Q: What surface does the binder cover?

A: The nanobody covers a mostly helical face of the Enterocin A immunity protein from Bacillales, where greasy side chains lie among charged ones. The structures and binding changes described here are computed, not measured.

Q: These are the sequences, each numbered sequentially, with no antibody scheme.

Target: MSAKNKLKIDEQKVLNDIYDLVLDPNTLEQERNVLLSCKNSIEKGGNLFFCIRQLQKDLRPFAIKLELSTKVSKYYVEISNYKTFDRRFSIGFFW

Starting nanobody: QVQLQESGGGLVQAGGSLRLSCAASERTLDNYVLGWFRQGPGKEREFAAAIEWSDGTTYYADSVKGRFTISRDNDKNTVYLQMNSLKPDDTAVYYCAARQFILNEETGDKKISAYWGQGTQVTVSS

The predicted pose of the binder on its target:
């Protein structure tokens, strides 16, 4: 399976996951803002890999400070581990 | 399993300084964030400072920014918190924490691993 096809499948899943988190009543305002920024970037044609990296970077200070809601915290862990789904695009700084 | 040993707490006058240390038992901290939380009398535990072990990126609570400096010594697996210009409001038990954000491949669980020290008391008198 080509890397491009796998990224498109993951893109739709990512957008759906973000939408569900944004609509969740327990999601905090600062979390919602960061999630929407990521969703908007993907919808404007941004590279999925870099958009997810930026989301992880934006959420990490909240994760470190124990300021994430429960569902967003679990999602943060999930996106922080996306380093292995396409080895051709892996760069050492993700390992 | 990470074991954390804090030291350096004590009594100090307002405006003074203290340096906290937290030594980690684990030899490999590559994916850890080490830091300090504090709990003042009658208050909930709050974040103070943290450092990314891999690249040295630092994080501070607004209440301590500019007065506290976190640093690390890779050879000793130790993180330090230099606390300057101390105020009575800084009085708290300071807890060292080591955290990592790794998916458990065996179970598929998405969780944060966290280890806590026993705490060291800092008291700032007026």
């Amino acid at each position: 399976m080509s890397a491009k096809n796998k990224l498109k499948i993951d893109e739709q899943k990512v957008l759906n996951d973000i939408y569900d988190l944004v609509l969740d009543p327990n999601t905090l305002e600062q979390e919602r803002n960061v999630l929407l920024s990521c969703k908007n970037s993907i919808e404007k044609g941004g590279n999925l890999f870099f958009c997810i990296r930026q989301l992880q970077k934006d959420l990490r200070p909240f994760a470190i400070k124990l300021e994430l809601s429960t569902k967003v915290s679990k999602y943060y862990v999930e996106i922080s581990n996306y380093k292995t789904f396409d080895r051709r695009f892996s760069i050492g700084f993700f390992w | 399993q990470v074991q954390l040993q804090e030291s350096g707490g004590g009594l100090v006058q307002a405006g003074g300084s203290l340096r906290l240390s937290c030594a980690a038992s684990e030899r490999t901290l590559d994916n850890y964030v080490l830091g300090w939380f504090r709990q003042g009398p009658g208050k909930e535990r709050e974040f103070a400072a943290a450092i990314e072990w891999s690249d040295g990126t630092t994080y501070y609570a607004d209440s301590v920014k500019g007065r506290f400096t976190i640093s690390r010594d890779n050879d000793k697996n130790t993180v330090y918190l230099q606390m300057n210009s101390l105020k009575p409001d800084d009085t708290a038990v300071y807890y060292c924490a080591a955290r990592q954000f790794i998916l458990n491949e065996e179970t598929g669980d998405k969780k944060i691993s966290a280890y806590w020290g026993q705490g060291t008391q800092v008291t700032v008198s007026s």

The opening mutant combines R99L and F101W in CDR3. R99 hydrogen-bonds to the target's A63 and I64 backbone and touches L66; F101 rests on the target's R60, A63, I64 and Y76. What happens?

A: Predicted affinity rises, and this becomes the parent sequence. L99 keeps only the target's L66, while W101 adds V77. Extra nonpolar contact may outweigh the lost hydrogen bonds, though neither mutation can be credited alone.

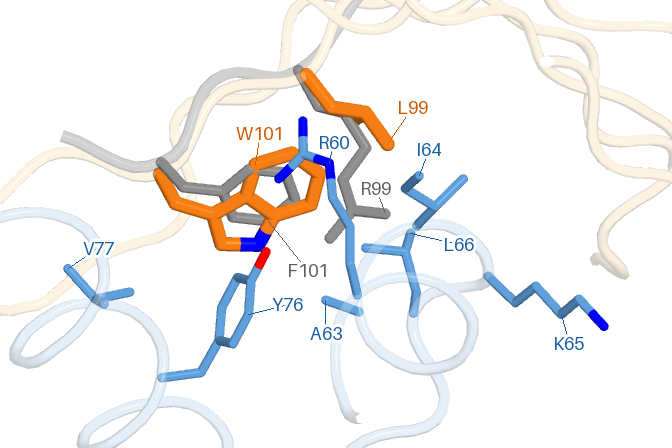
R99L and F101W near the target's I64, L66 and V77, with old side chains gray, new ones orange and target residues blue. Dashes in these pictures mark polar contacts in a single prediction; only those that persist from model to model count as bonds in the text.

Q: K110 in CDR3 touches the target's K74 and V77 and forms a salt bridge with E78. What about K110W?

A: It underperforms in silico and is dropped. W110 lies against the target's V77, E78 and N81, but the salt bridge goes, as does the binder's L103 contact with N81. The bulky ring may crowd its neighbor.

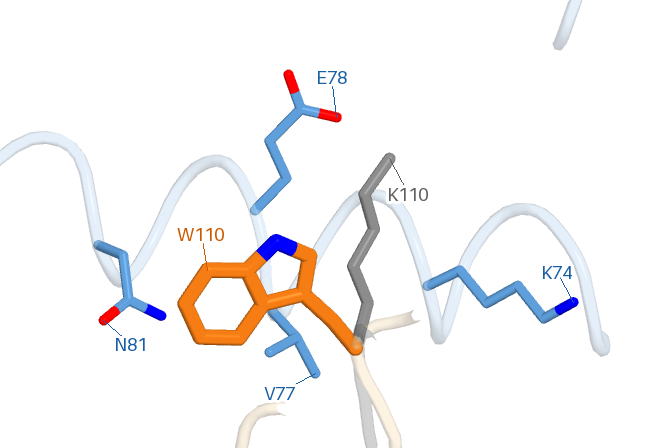
K110W beside the target's K74, V77, E78 and N81.

Q: V33 in CDR1 touches the target's I64, and Y59 in CDR2 touches P61 and I64. How do V33M and Y59I fare together?

A: Predicted affinity falls sharply, so the parent sequence stays. No reliable binding arrangement emerges. Packing around the target's I64 may be disrupted, by either mutation or both.

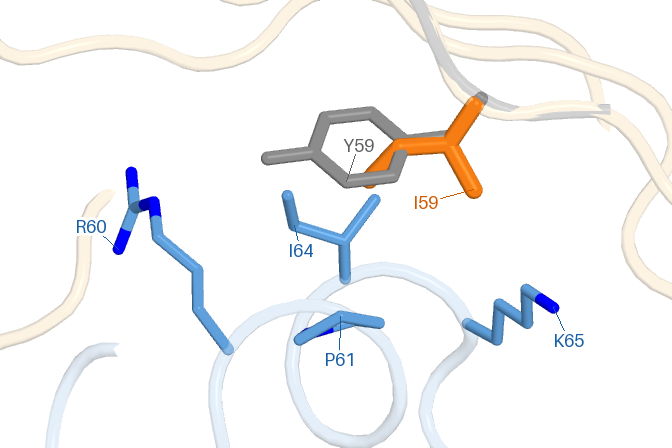
Y59I, overlaid on the parent's pose, near the target's P61 and I64.

Q: E52 in CDR2 makes a salt bridge with the target's R60. What does E52I do?

A: It is predicted to boost binding and is carried forward. The binder shifts: I52, V33 and L99 now meet the target's terminal W95, and N31 makes a backbone hydrogen bond to it. W101 leaves the target's R60, A63 and I64. Enclosing a tryptophan in nonpolar side chains seems worth more than the salt bridge.

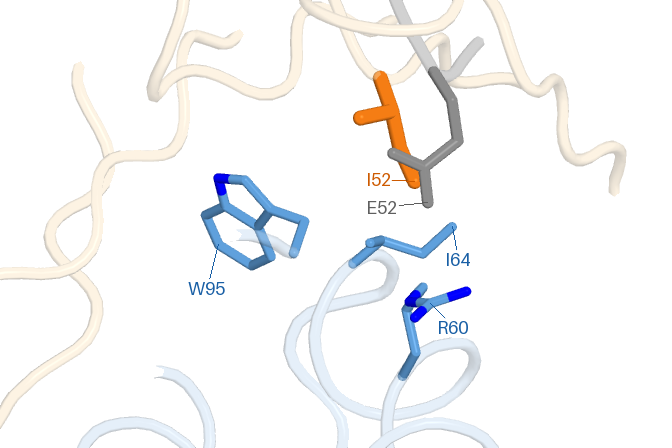
E52I with the target's R60, I64 and W95.

Q: N31 in CDR1 has that backbone bond, and L103 in CDR3 touches the target's N81. What about N31F with L103W?

A: Predicted affinity holds steady, and neither is kept. F31 preserves the bond, which probably needs no particular side chain. W103 adds the target's V77 and E78 without evident benefit.

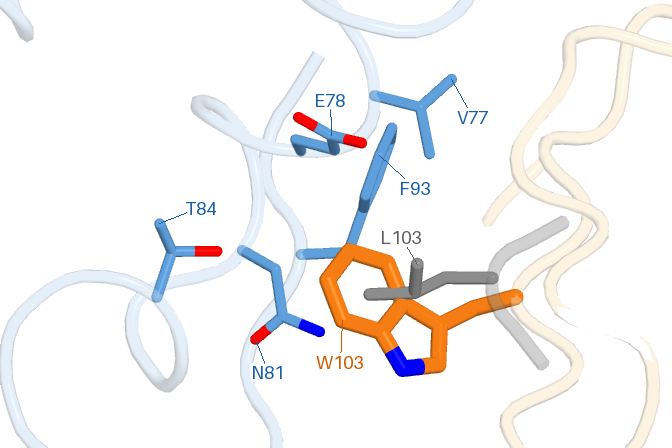
L103W near the target's V77, E78 and N81.

Q: And Y59F with L103H, replacing residues that touch the target's P61 and I64, and N81, respectively?

A: The mutant ties with the parent sequence in silico and is set aside. F59 adds the target's R60, H103 adds V77, and the binder's W101 hydrogen-bonds to the target's F94 backbone. The tyrosine hydroxyl looks dispensable.

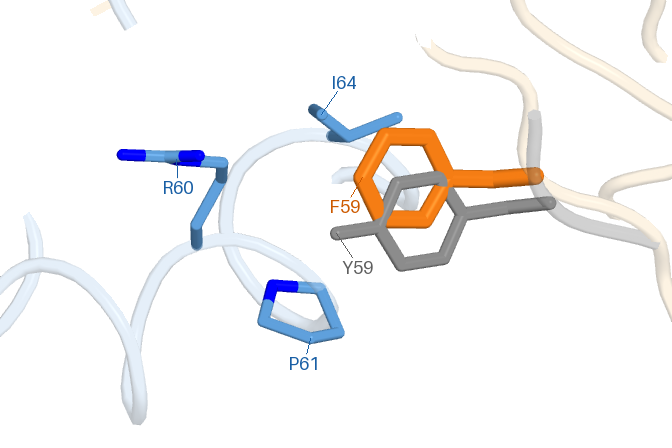
Y59F beside the target's R60, P61 and I64.

Q: V33 now touches the target's I64 and W95, while L103 still meets N81. What comes of V33R with L103W?

A: The pair is predicted to diminish binding greatly and is discarded. No dependable pose is found. Since L103W was tolerated earlier, suspicion falls on R33, a long, charged side chain in a snug, greasy spot.

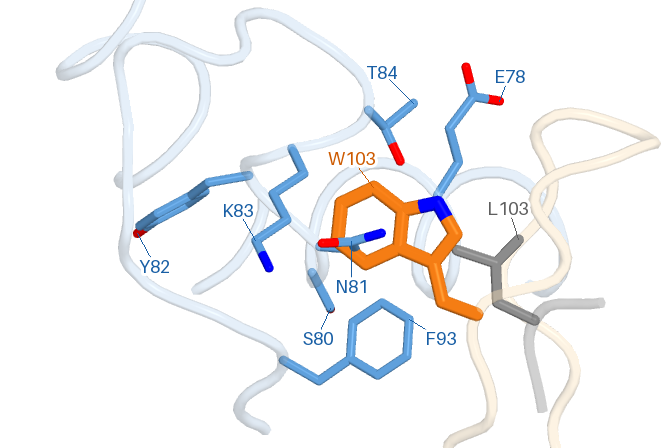
L103W, overlaid on the parent's pose, near the target's E78 and N81.

Q: W101 rests on the target's V77, F93 and W95, and K110 on K74, V77 and E78. What about W101Q with K110G?

A: This mutant outperforms in silico and becomes the parent sequence. Q101 retains the target's V77 and W95 and hydrogen-bonds to N81. G110 only grazes the helix, and the binder's D109 comes near the target's like-charged E78. The new bond or reduced crowding could explain the gain; the two mutations are not separated.

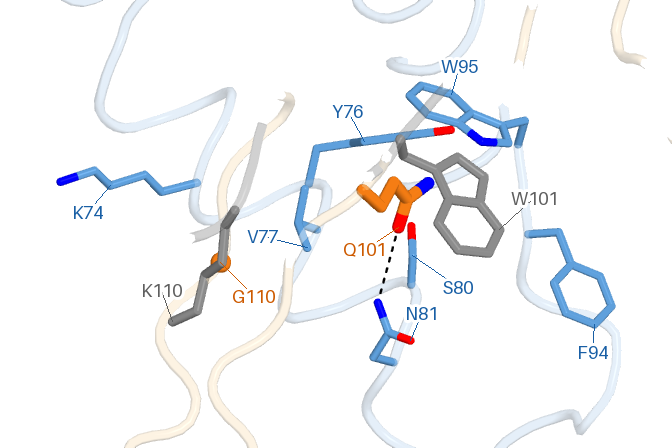
W101Q and K110G with the target's K74, V77, N81 and W95.

Q: L103 still touches the target's N81. Does L103I matter?

A: Predicted affinity barely moves, so leucine stays. I103 touches the target's V77 instead, and the binder's Q101 loses its bond to N81. That bond alone therefore seems unlikely to explain the previous gain.

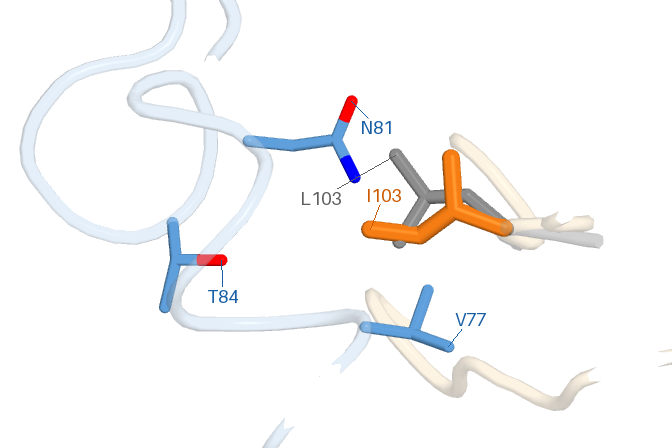
L103I near the target's V77 and N81.

Q: In CDR3, E105 has no lasting contact and G110 skims the target's K74, V77 and E78. What about E105K with G110A?

A: Binding is predicted to stay level, and neither is adopted. K105 also lacks a stable partner. A110 sits against the target's K74 and V77, the binder's G108 makes a backbone bond to K74, and its D109 parts from the target's E78. There seems to be room for a methyl group.

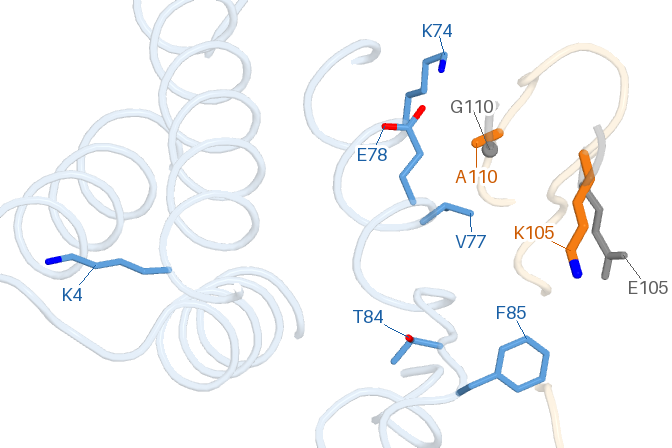
G110A and E105K with the target's K74, V77 and E78.

Q: Y32 in CDR1 brushes the target's W95, while L99 touches I64, L66 and W95. How do Y32D and L99D fare?

A: Predicted affinity falls steeply, and both are rejected. The mutant has no convincing pose. Burying a carboxylate at 99 is probably costly, though D32 may contribute.

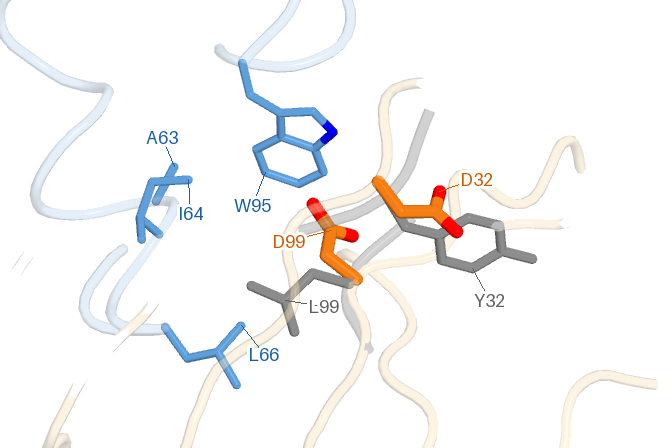
L99D and Y32D, overlaid on the parent's pose, near the target's I64, L66 and W95.

Q: N31 makes its backbone bond to the target's W95. What does N31S change?

A: Little in silico, so asparagine remains. S31 keeps the bond and adds the target's F93, again suggesting that the backbone matters most here.

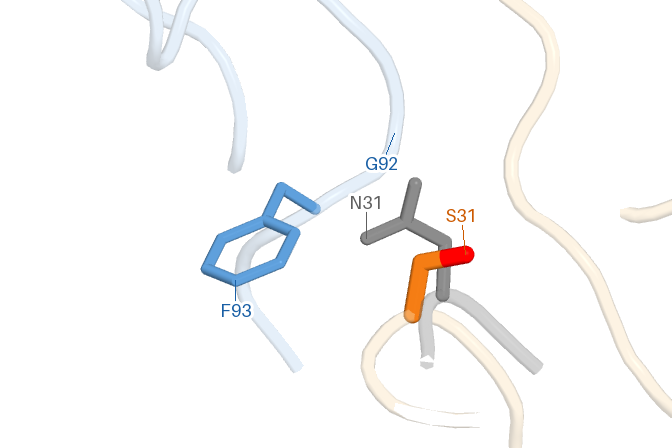
N31S beside the target's G92 and F93.

Q: Q101 touches the target's V77 and W95 and bonds to N81; G110 has only glancing contacts. What about Q101F with G110A?

A: The mutant underperforms badly in silico and is dropped. F101 moves to the target's Y76, and the binder's N31 and L99 lose W95. A110's contacts with the target's K74 and V77, and a salt bridge from E105 to the target's K83, do not compensate. G110A was tolerated before, which points toward F101.

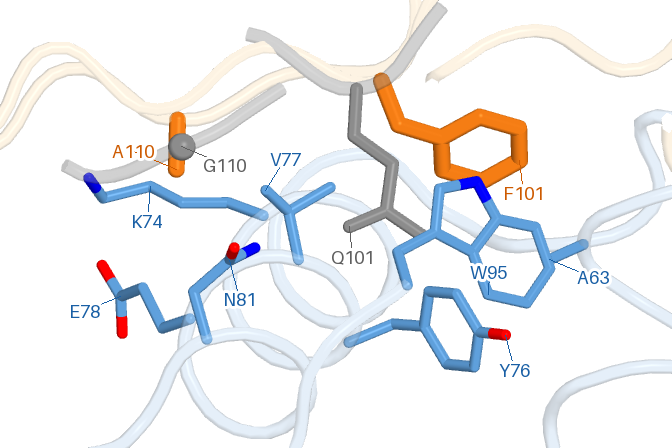
Q101F and G110A with the target's Y76, V77, N81 and W95.

Q: In CDR3, I102 grazes the target's V77, and E106 has no regular partner. What follows from I102E with E106Y?

A: A large fall in predicted affinity, leaving the parent sequence in place. E102 brushes the target's Q56, Y76 and S80, and Y106 meets V77. The binder shifts, and its N31, V33 and I52 all lose the target's W95. That loss is the likely cost, whichever mutation causes it.

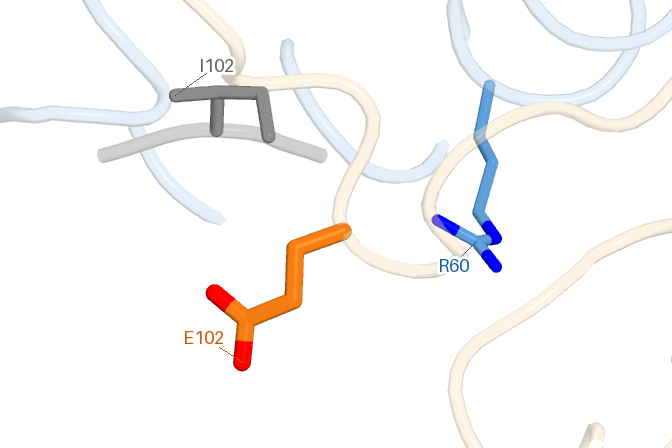
I102E near the target's R60, with the old binder overlaid on the new pose.

Q: What about Q101F with K111L? Q101 contacts the target's V77, N81 and W95, while K111 in CDR3 just reaches V77.

A: They are predicted to diminish binding and are not kept. L111 remains peripheral. F101 again goes to the target's Y76, and the binder's N31, L99 and I112 lose W95. The repetition suggests that phenylalanine here unsettles the hold on that tryptophan.

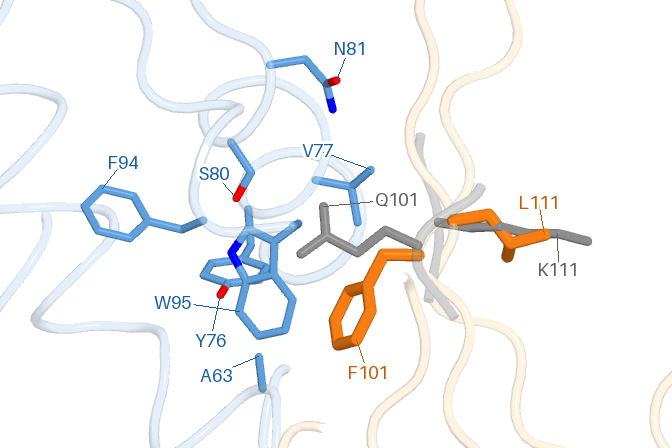
Q101F and K111L with the target's Y76, V77 and W95.

Q: I52 rests on the target's W95, and T107 in CDR3 makes no consistent contact. How do I52E and T107Q do?

A: Predicted affinity falls a long way, so both are discarded. Q107 finds no steady partner. E52 regains the target's R60, but the binder's N31, V33 and L99 lose W95. This mirrors E52I, making position 52 the probable cause.

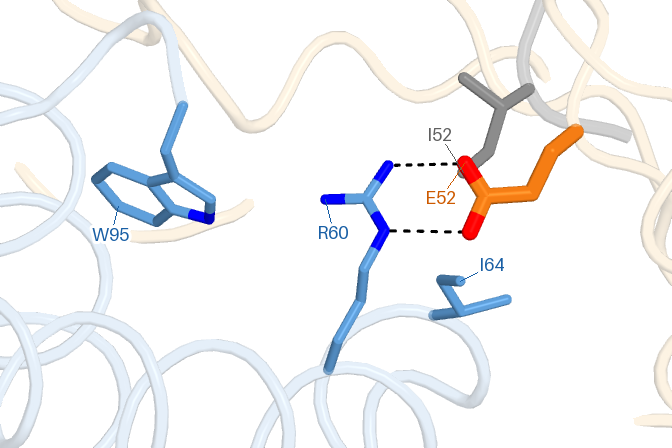
I52E with the target's R60, I64 and W95.

Q: Y59 touches the target's P61 and I64. What does Y59I do alone?

A: Predicted affinity is about unchanged, and tyrosine stays. I59 keeps the target's I64 but loses P61. This implicates V33M in the earlier paired loss, although the parent sequence has since changed.

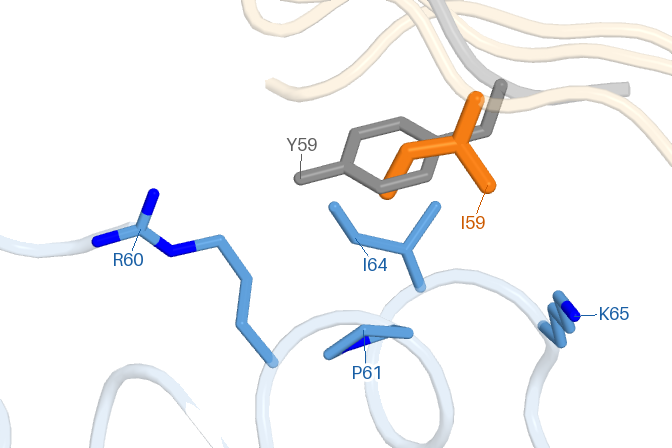
Y59I beside the target's P61 and I64.

Q: Which design comes out best?

A: The one carrying E52I, R99L, F101Q and K110G relative to the start, which it far outperforms in silico, with a confidently modelled interface.

Final nanobody: QVQLQESGGGLVQAGGSLRLSCAASERTLDNYVLGWFRQGPGKEREFAAAIIWSDGTTYYADSVKGRFTISRDNDKNTVYLQMNSLKPDDTAVYYCAALQQILNEETGDGKISAYWGQGTQVTVSS

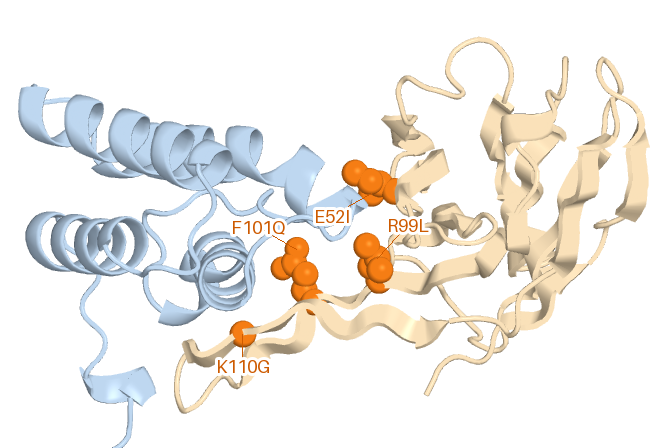
The whole final complex, target pale blue and binder pale orange, with side chains that differ from the start as orange spheres.

Q: What does this target want from a binder?

A: The predictions favor enclosing the target's W95 and neighboring I64 with aliphatic side chains: the binder's V33, I52 and L99, helped by I112 and a backbone bond from position 31. Framework residues F37, F47 and W116 cover the target's K65 and L66. Along the helix bearing the target's V77 and N81, they favor glutamine at binder position 101 together with a small residue at 110. Binder positions 31, 59 and 103 accept varied side chains.

They disfavor charge at the binder's 33, 52 and 99, longer side chains at 33, tryptophan at 110 and, once W95 is enclosed, phenylalanine at 101, though much of this rests on paired mutations. Extra contacts at the rim bring little predicted benefit, and none makes up for releasing the target's W95.